The target is the flagellar assembly factor FliW from Leptospiraceae.

Target sequence: MKTLATKAFGTIEIDSGAIYTFSDGLYGFAEETEFALLAGKSDSPFLWLQSTKDEHLAFILIDPRSLISDYTPKTLKSDLEALEIESVDDCRIFTIVTIPQNAPEEMTVNLQGPVLLNDKNRKGRQVISDDDRHGVRMPVLKLMEAGRADSGA

Starting binder: MLTPEELAELMSNREKLREALGYMPDDEEERERLMEFLEKQSEKMNRELRRVVRRRRGGDGEDDEFAQ

The two are predicted to dock like this:
């Protein structure tokens, strides 16, 4: 167990297995190389990616396949090599949401820059998906409405 | 797993959204600052990622291959 300072949850104890090394950081945060994956409340769709070094730095995650069931990022070969994987499906895949403070119903998800976590070596990496359908600011509610309309159920 | 209707309600109800995100500071002003920081940080990330993608598509940094 390790002690972690966070603004959202105060000082908490976490399993060291929840910590991932991001050797190149995240986009816009290249110097931040260590993050912990924190679960939200039970049954919540949200998780947190929390810097272990800066209690103020965190990102809110959602599973993109909860929005697009066959979501698969089209990544660079160098991203696969850095993670030491042969396929993106060797990792857990998360996407970062943006929640507008004054209009949370306008929440968007970044489908172009997913976060991949390799649980075998504890490496994490934000990769770029080269798929025209994968935008940086995709409205979550519209994605869910489109998915509902396409289901033949 | 939440239905689309449940997620929409959660996204339109500040108290339900706060509960779904988990533990939040008790002080309302601190909660507002936290949410502001989260929004600004993810937007900074989105801007930088967009800049990198534009540079790669403009030919400035296109020397890697995409995986299949």
């Amino acid at each position: 167990m390790k002690t972690l300072a966070t603004k959202a949850f105060g000082t908490i104890e976490i399993d060291s297995g929840a910590i991932y090394t991001f050797s190149d950081g995240l986009y816009g945060f290249a110097e931040e190389t260590e993050f912990a994956l924190l679960a939200g409340k039970s049954d919540s769709p949200f998780l947190w990616l929390q810097s272990t070094k800066d209690e103020h730095l965190a990102f809110i995650l959602i599973d993109p396949r909860s929005l697009i069931s066959d979501y698969t990022p089209k990544t660079l070969k160098s991203d696969l090599e850095a993670l030491e994987i042969e396929s993106v499906d060797d990792c857990r895949i998360f996407t970062i949401v943006t929640i507008p403070q004054n209009a949370p119903e306008e929440m968007t998800v970044n489908l172009q820059g997913p976060v991949l976590l390799n649980d075998k070596n504890r490496k994490g990496r934000q990769v770029i998906s080269d798929d025209d359908r994968h935008g940086v600011r995709m409205p979550v509610l519209k994605l869910m409405e489109a998915g509902r309309a396409d289901s033949g159920a | 797993m939440l239905t689309p209707e449940e997620l929409a309600e959660l996204m339109s109800n500040r108290e339900k959204l706060r509960e779904a995100l988990g533990y939040m500071p008790d002080d309302e002003e601190e909660r507002e600052r936290l949410m502001e920081f989260l929004e600004k940080q993810s937007e900074k990330m989105n801007r930088e990622l967009r800049r990198v993608v534009r540079r790669r598509r403009g030919g400035d940094g296109e020397d890697d291959e995409f995986a299949q």

Every structure and effect described here comes from a computer prediction, not from a measurement.

## Mutant 1

Problem: The template, meaning the best design so far, is the starting binder. Its Leu7 touches the target's Met144, Leu21 nestles among Phe46, Trp48, Ile60 and Ile99, Gln41 lies against Phe29, Leu57 and Phe59, and Phe66 meets Leu76 and Asp130. Is L7M/L21R/Q41A/F66H predicted to hold the target more tightly?

Solution: Seemingly not; its grip loosens greatly. The binder shifts, and Arg21 only grazes the target's Ile96 to Thr98. A charge probably suits the greasy Leu21 site poorly, though the other changes may contribute. The mutant is dropped, as is any that fails to beat the template.

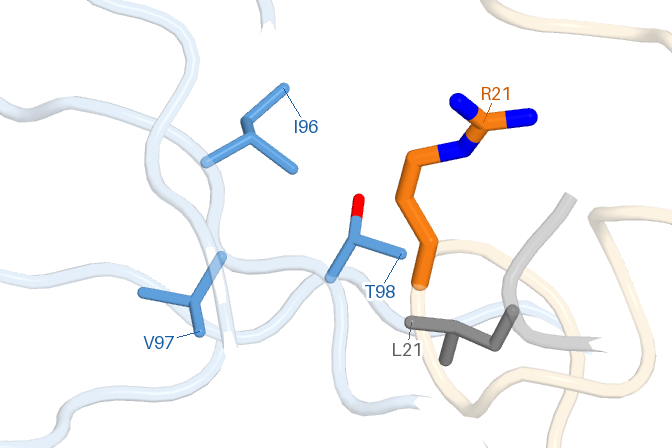
L21R near the target's Ile96, Val97 and Thr98, with the old binder overlaid on the new pose (old side chain gray, new orange, target blue). These views use one predicted model apiece and draw its polar contacts as dashes; the text counts only contacts that most of the models share.

## Mutant 2

Problem: The binder's Met1 touches the target's Ser66, Thr3 skims Met144, and Glu65 forms a salt bridge with Lys77. Any predicted binding penalty from M1T/T3W/E65Y?

Solution: None, and no bonus either. Thr1 only brushes the target, and Trp3 and Tyr65 find no lasting partner. These terminal loop contacts appear dispensable.

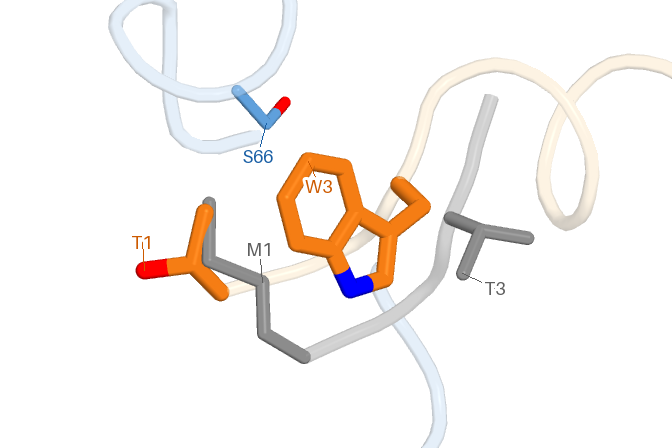
M1T/T3W and the target's Ser66, with the old binder overlaid on the new pose.

## Mutant 3

Problem: The binder's Pro4 and Leu7 rest on the target's Met144, Pro4 also meets Arg148, and Leu17 touches Phe46 and Pro104. Would ordering P4M/L7I/L17V give me a better predicted binder?

Solution: No, a worse one. Met4 and Ile7 keep the target's Met144, but Val17 trades both partners for Ile99. Valine may be too short to span this hydrophobic patch.

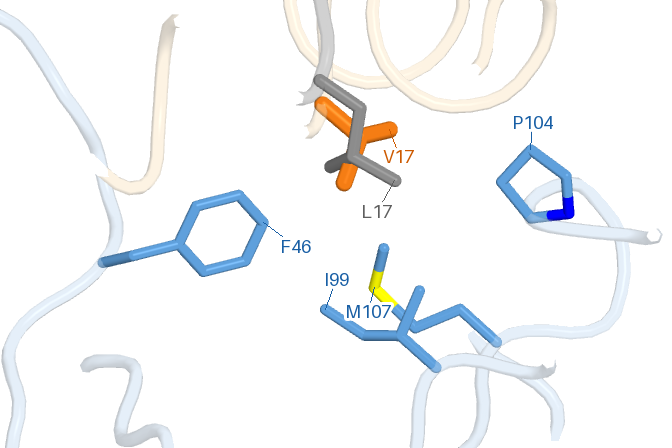
L17V with the target's Phe46, Ile99, Pro104 and Met107.

## Mutant 4

Problem: The binder's Leu7 touches the target's Met144, and Leu34 meets Lys7 and Ala8. Its Glu39 and Gln41 hydrogen-bond to the target backbone at Gln101 and His56, respectively. Would L7T/L34M/E39I/Q41N help or hurt the modelled interaction?

Solution: Hurt. Met34 adds the target's Trp48 and Ile39 spreads along Thr98 to Gln101, but both backbone hydrogen bonds vanish. The extra nonpolar contact may not repay that loss.

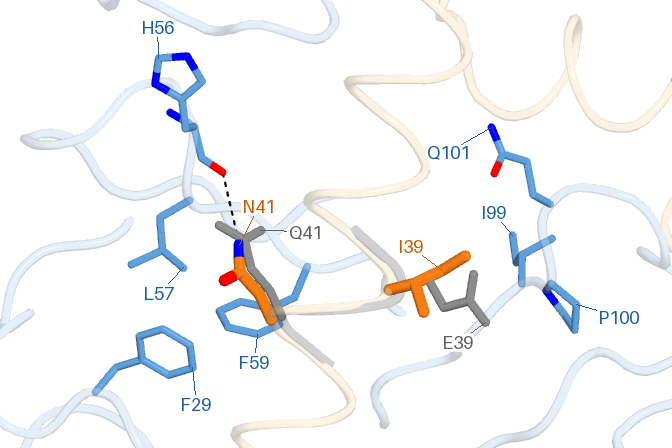
Q41N/E39I with the target's Phe29, His56, Leu57, Phe59 and Ile99 to Gln101.

## Mutant 5

Problem: The binder's Leu17 touches the target's Phe46 and Pro104, Tyr23 covers Ala8 and Phe9, Glu39 bonds to Gln101, and Glu43 pairs with Arg137. Is L17E/Y23R/E39W/E43K predicted to grip more tightly?

Solution: Seemingly not; its grip loosens. Glu17 loses the target's Phe46, Arg23 loses Ala8, and Trp39 and Lys43 make only glancing contact. Charges on nonpolar patches and lost polar bonds could all contribute.

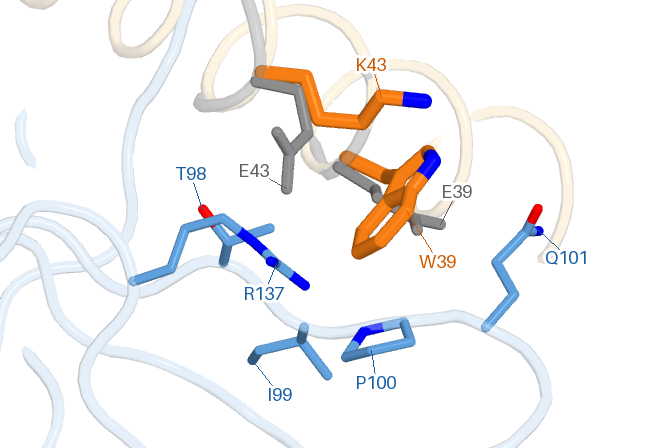
E39W/E43K with the target's Thr98 to Gln101 and Arg137.

## Mutant 6

Problem: The binder's Leu17 sits by the target's Phe46 and Pro104, Val53 touches Ile128, and Arg57 pairs with Asp130. Any predicted penalty from L17F/V53Y/R57S?

Solution: None, and no bonus either. Phe17 adds the target's Ile99 and Met107. Ser57 gives up the salt bridge, while Tyr53 hydrogen-bonds to the same aspartate. Gains and losses may cancel.

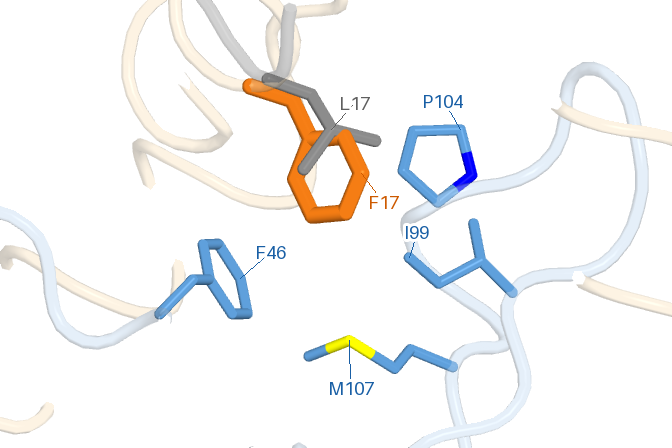
L17F with the target's Phe46, Ile99, Pro104 and Met107.

## Mutant 7

Problem: The binder's Arg14, Ser42 and Asn46 hydrogen-bond to the target's Gln101, Thr98 and Asn110, respectively, and Ala67 bonds to the backbone of Thr75. Would ordering R14W/S42L/N46K/A67E give me a better predicted binder?

Solution: No, a worse one. Those bonds disappear, and Lys46 brings a positive charge beside the target's Arg137. New nonpolar contacts from Trp14 and Leu42 apparently cannot compensate.

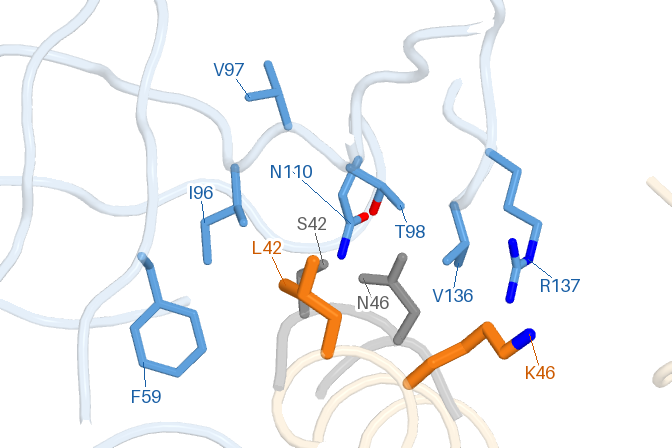
N46K/S42L with the target's Phe59, Thr98, Asn110, Val136 and Arg137.

## Mutant 8

Problem: The binder's Leu7 touches the target's Met144, Gln41 bonds to His56 beside Phe29, Leu57 and Phe59, and Glu48 lies over Tyr27 and Gly28. Would L7I/Q41M/E48Y help or hurt the modelled interaction?

Solution: Neither, really. Ile7 and Tyr48 keep their partners. Met41 still touches the target's Phe29 and Leu57 without the hydrogen bond, suggesting that this bond is not essential.

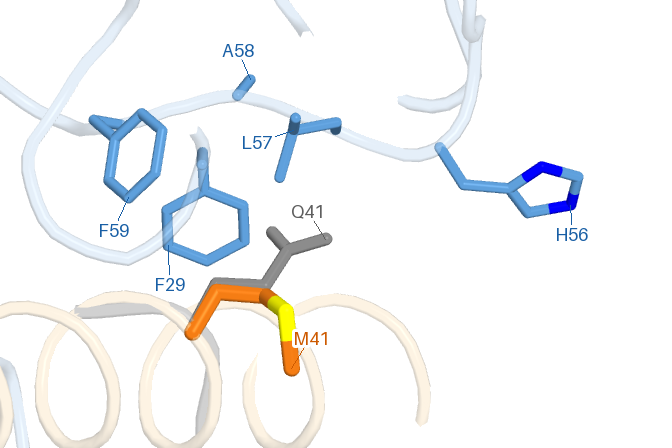
Q41M with the target's Phe29 and His56 to Phe59.

## Mutant 9

Problem: The binder's Leu2 touches the target's Pro45, Glu5 has no steady partner, Leu38 sits among Trp48, Ala58 and Ile60, and Lys44 rests on Phe29. Is L2A/E5D/L38F/K44E predicted to hold on more tightly?

Solution: Seemingly not; its grip stays similar. Asp5 pairs with the target's Arg148, Phe38 exchanges Ile60 for Ala8, and Ala2 and Glu44 keep their partners. The hydrophobic site around binder position 38 seems to accept a ring.

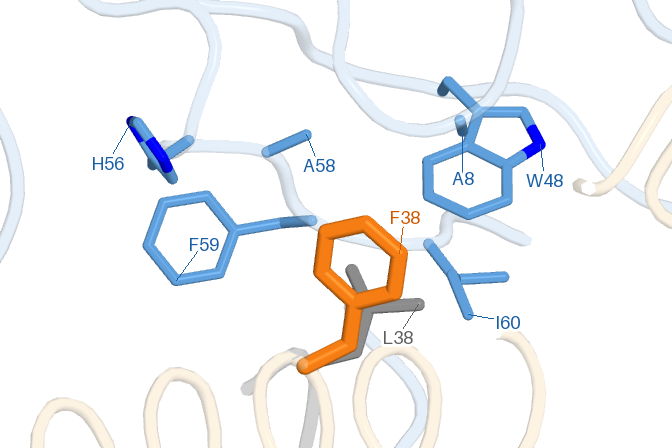
L38F with the target's Ala8, Trp48, Ala58 and Ile60.

## Mutant 10

Problem: The binder's Ala8 grazes the target's Leu141, Glu36 skims Gln101, and Glu43 touches Thr98 while pairing with Arg137. Any predicted penalty from A8M/E36S/E43Y?

Solution: None, and no bonus either. Met8 reaches the target's Leu141 and Met144, Ser36 stays peripheral, and Tyr43 keeps Thr98. The lost salt bridge is either minor or offset.

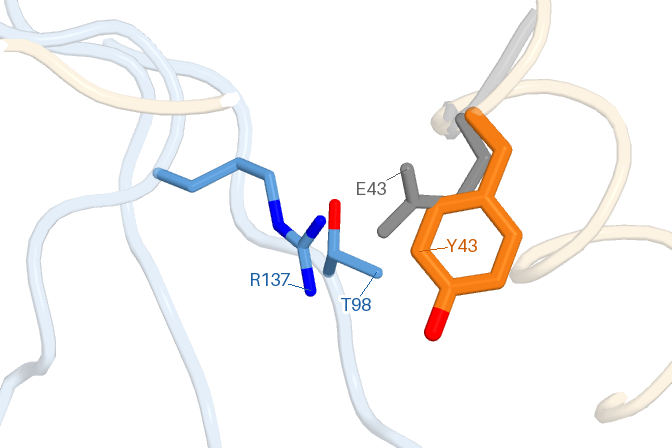
E43Y with the target's Thr98 and Arg137.

## Mutant 11

Problem: The binder's Pro4 meets the target's Met144 and Arg148, Leu34 touches Lys7 and Ala8, and Glu48 covers Tyr27 and Gly28. Would ordering P4N/L34I/E48R give me a better predicted binder?

Solution: No, an equivalent one. Asn4 lets go of the target's Arg148, while Ile34 and Arg48 keep their partners. Charge seems to matter little at binder position 48.

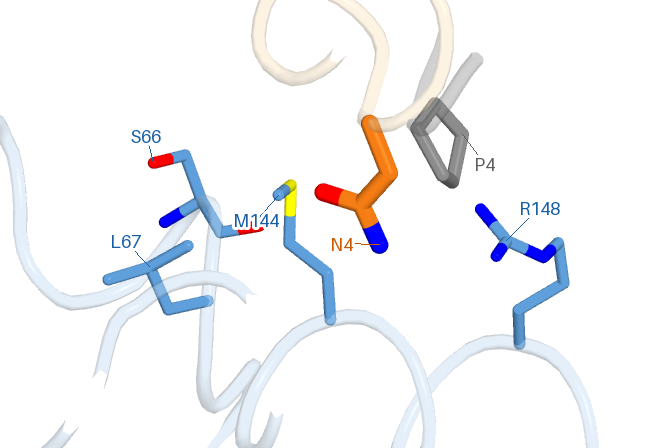
P4N with the target's Ser66, Leu67, Met144 and Arg148.

## Mutant 12

Problem: The binder's Met11 touches the target's Glu105, Met107, Val140 and Leu141, Lys44 rests on Phe29, and Met45 reaches Leu26, Tyr27, Phe59, Ile96 and Gln126. Would M11L/K44R/M45V help or hurt the modelled interaction?

Solution: Help, and this mutant becomes the template. Leu11 picks up the target's Pro104, Arg44 hydrogen-bonds to the backbone of Gly28, and Val45 settles against Phe29 and Phe59. The new bond or a neater fit could be responsible, but no change is tested alone.

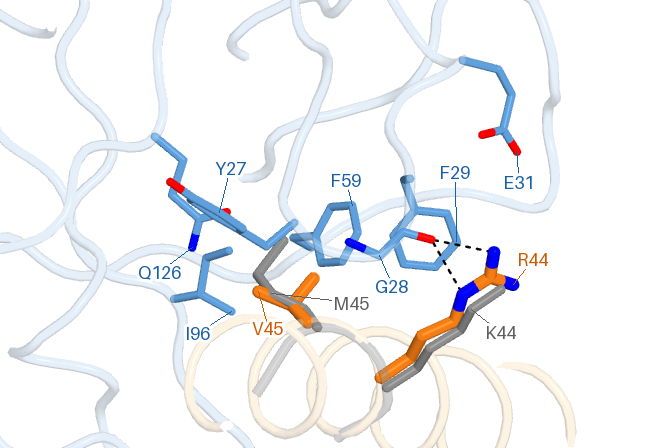
M45V/K44R with the target's Tyr27 to Phe29, Phe59, Ile96 and Gln126.

## Mutant 13

Problem: The binder's Pro25 skims the target's Lys7 and Ala8, Gln41 bonds to the backbone of His56 and Ala58, Leu49 touches Tyr27, Gln112 and Ile128, and Ala67 now has no stable partner. Is P25I/Q41Y/L49F/A67D predicted to grip more tightly?

Solution: Seemingly yes, so all four changes join the template. Ile25 rests on the target's Ala8, Tyr41 lies against Phe29, Leu57 and Phe59 without the hydrogen bonds, and Phe49 adds Gly113 and Val136. Asp67 stays free. The rings plausibly cover these largely nonpolar surfaces more fully.

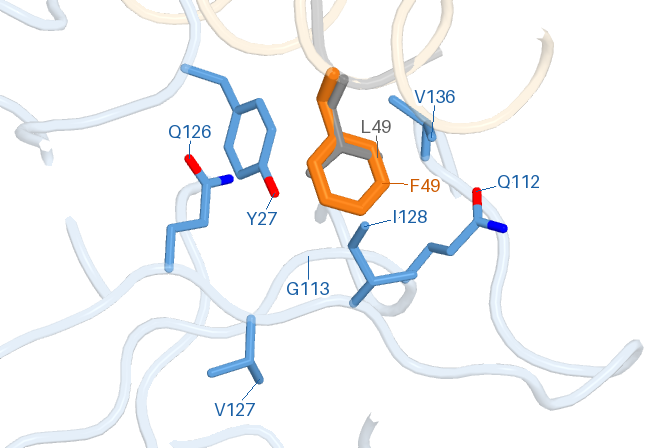
L49F with the target's Tyr27, Gln112, Gly113, Ile128 and Val136.

## Mutant 14

Problem: The binder's Met35 touches the target's Ile99, Arg44 bonds to Gly28, Asn46 bonds to Asn110, and Arg47 grazes Arg137. Any predicted penalty from M35A/R44F/N46L/R47L?

Solution: Yes, a large one. The binder cannot be placed reliably, so its new contacts are unknown. Removing hydrogen-bonding groups while trimming a hydrophobic side chain may cost too much at once.

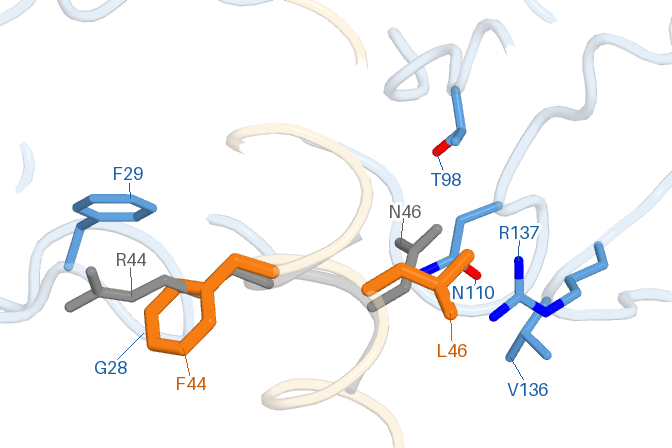
N46L/R44F with the target's Gly28, Phe29, Asn110, Val136 and Arg137.

## Mutant 15

Problem: The binder's Ser42 hydrogen-bonds to the target's Thr98, Glu43 touches Thr98 and pairs with Arg137, and Arg47 skims Arg137. Would ordering S42N/E43D/R47E give me a better predicted binder?

Solution: No, a worse one. Asn42 keeps its bond and adds another to the target's Val97 backbone, but Asp43 hardly reaches Arg137 and Glu47 has no partner. Since mutant 10 tolerates losing that salt bridge, crowding at binder position 42 may also matter.

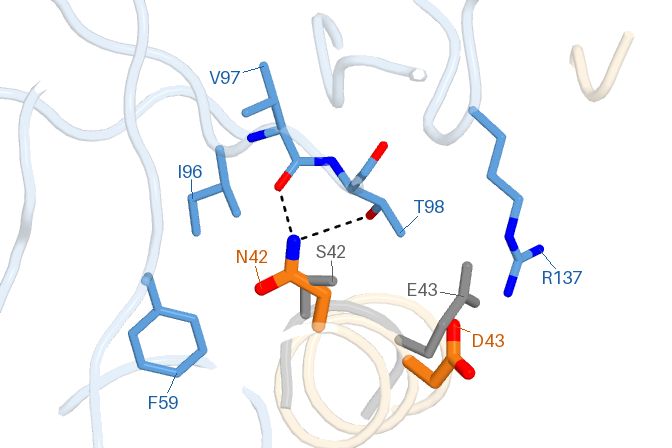
S42N/E43D with the target's Val97, Thr98 and Arg137.

## Mutant 16

Problem: The binder's Leu2 touches the target's Pro45, Tyr41 lies against Phe29, Leu57 and Phe59, and Val53 meets Ile128. Would L2Y/Y41W/V53L help or hurt the modelled interaction?

Solution: Neither, really. Tyr2 and Trp41 hydrogen-bond to the target backbone at Asp43 and His56, respectively, and Leu53 switches to Gln112. Either ring seems to fit position 41, and the added bonds bring no net gain.

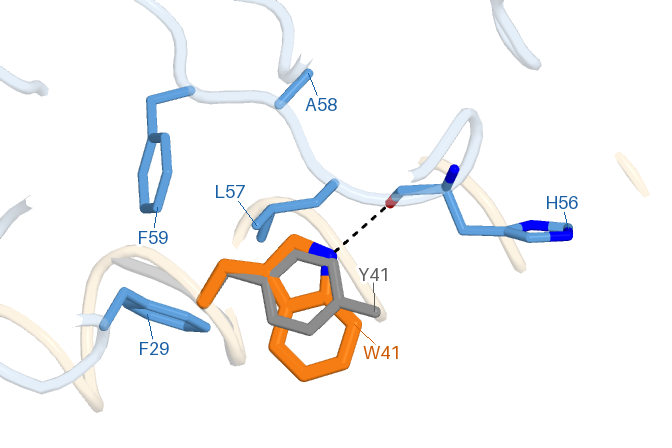
Y41W with the target's Phe29 and His56 to Phe59.

## Mutant 17

Problem: The binder's Leu11 touches the target's Pro104, Glu105, Met107 and Leu141, and Glu19 grazes Lys41. Its Val45 sits among the target's Tyr27, Phe29 and Phe59, and Arg50 rests on Val136 near Arg137. Is L11I/E19Y/V45I/R50F predicted to hold on more tightly?

Solution: Seemingly not; its grip loosens. Tyr19 settles on the target's Lys41 and Ile45 adds Leu26 and Ile96, but Ile11 touches only Met107 and Val140, and Phe50 makes little contact. Isoleucine's branching may fit position 11 poorly.

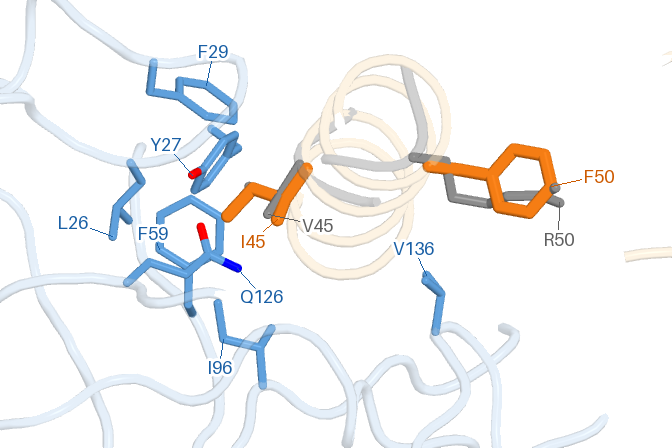
V45I/R50F with the target's Leu26, Tyr27, Phe29, Phe59, Ile96 and Val136.

## Mutant 18

Problem: The binder's Leu7 touches the target's Leu141 and Met144, Leu17 meets Phe46 and Pro104, Arg44 bonds to Gly28, and Val45 sits among Tyr27, Phe29 and Phe59. Any predicted penalty from L7G/L17F/R44Q/V45I?

Solution: Yes, a severe one, with no trustworthy placement to inspect. Glycine removes a hydrophobic side chain and may destabilize the first helix. Losing Arg44 could also matter, whereas Phe17 is tolerated in mutant 6.

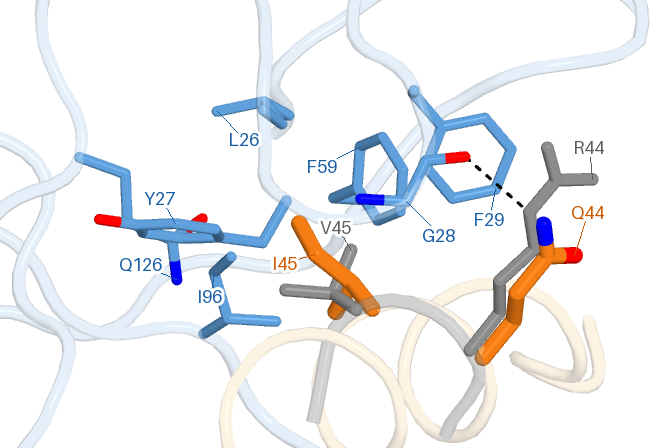
V45I/R44Q with the target's Tyr27, Gly28, Phe29 and Phe59.

## Mutant 19

Problem: The binder's Glu5 and Arg57 form salt bridges with the target's Arg148 and Asp130, Tyr23 touches Ala8 and Trp48, and Arg47 skims Arg137. Would ordering E5Q/Y23W/R47M/R57Y give me a better predicted binder?

Solution: No, a worse one. Trp23 keeps its partners, but both salt bridges go. Unlike in mutant 6, no new bond to the target's Asp130 appears, which may explain part of the loss.

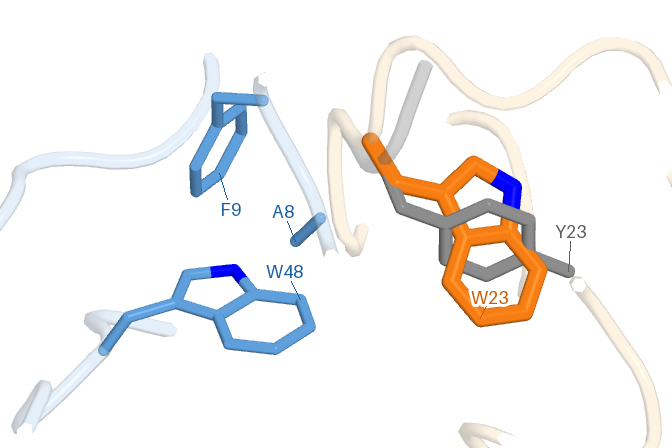
Y23W with the target's Ala8, Phe9 and Trp48.

## What FliW wants from a binder

The best predicted design is mutant 13, which carries M11L/P25I/Q41Y/K44R/M45V/L49F/A67D relative to the start.

Final binder: MLTPEELAELLSNREKLREALGYMIDDEEERERLMEFLEKYSERVNREFRRVVRRRRGGDGEDDEFDQ

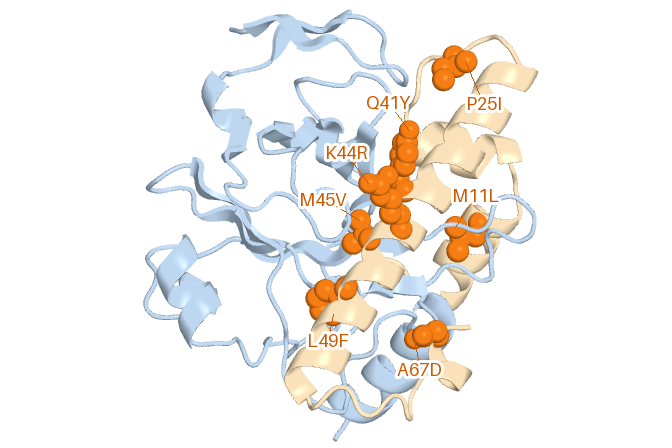
The final complex, with the target pale blue, the binder pale orange and side chains that differ from the start as orange spheres.

The predictions favor a broad hydrophobic interface, although changes always come in groups and single assignments remain inferences. The binder's Leu7 and Leu11 cover the target's Met107, Leu141 and Met144, while Leu17, Leu21, Met35 and Leu38 cover the surface around Phe46, Trp48, Ile60 and Ile99. Along the binder's long third helix, the favored arrangement is a ring at 41 and a compact valine at 45, both facing the target's Phe29 and Phe59, with phenylalanine at 49 against Tyr27 and Ile128.

The predictions also favor keeping the binder's polar anchors: Glu39 to the target's Gln101 backbone, Ser42 to Thr98, Arg44 to the Gly28 backbone, and Asn46 to Asn110. Binder positions 1 to 3, 48 and 65 look tolerant.

They disfavor charges at binder positions 17 and 21, glycine at 7, a positive charge at 46 beside the target's Arg137, and shedding several polar bonds together. Extra contacts alone are no guarantee of tighter predicted binding.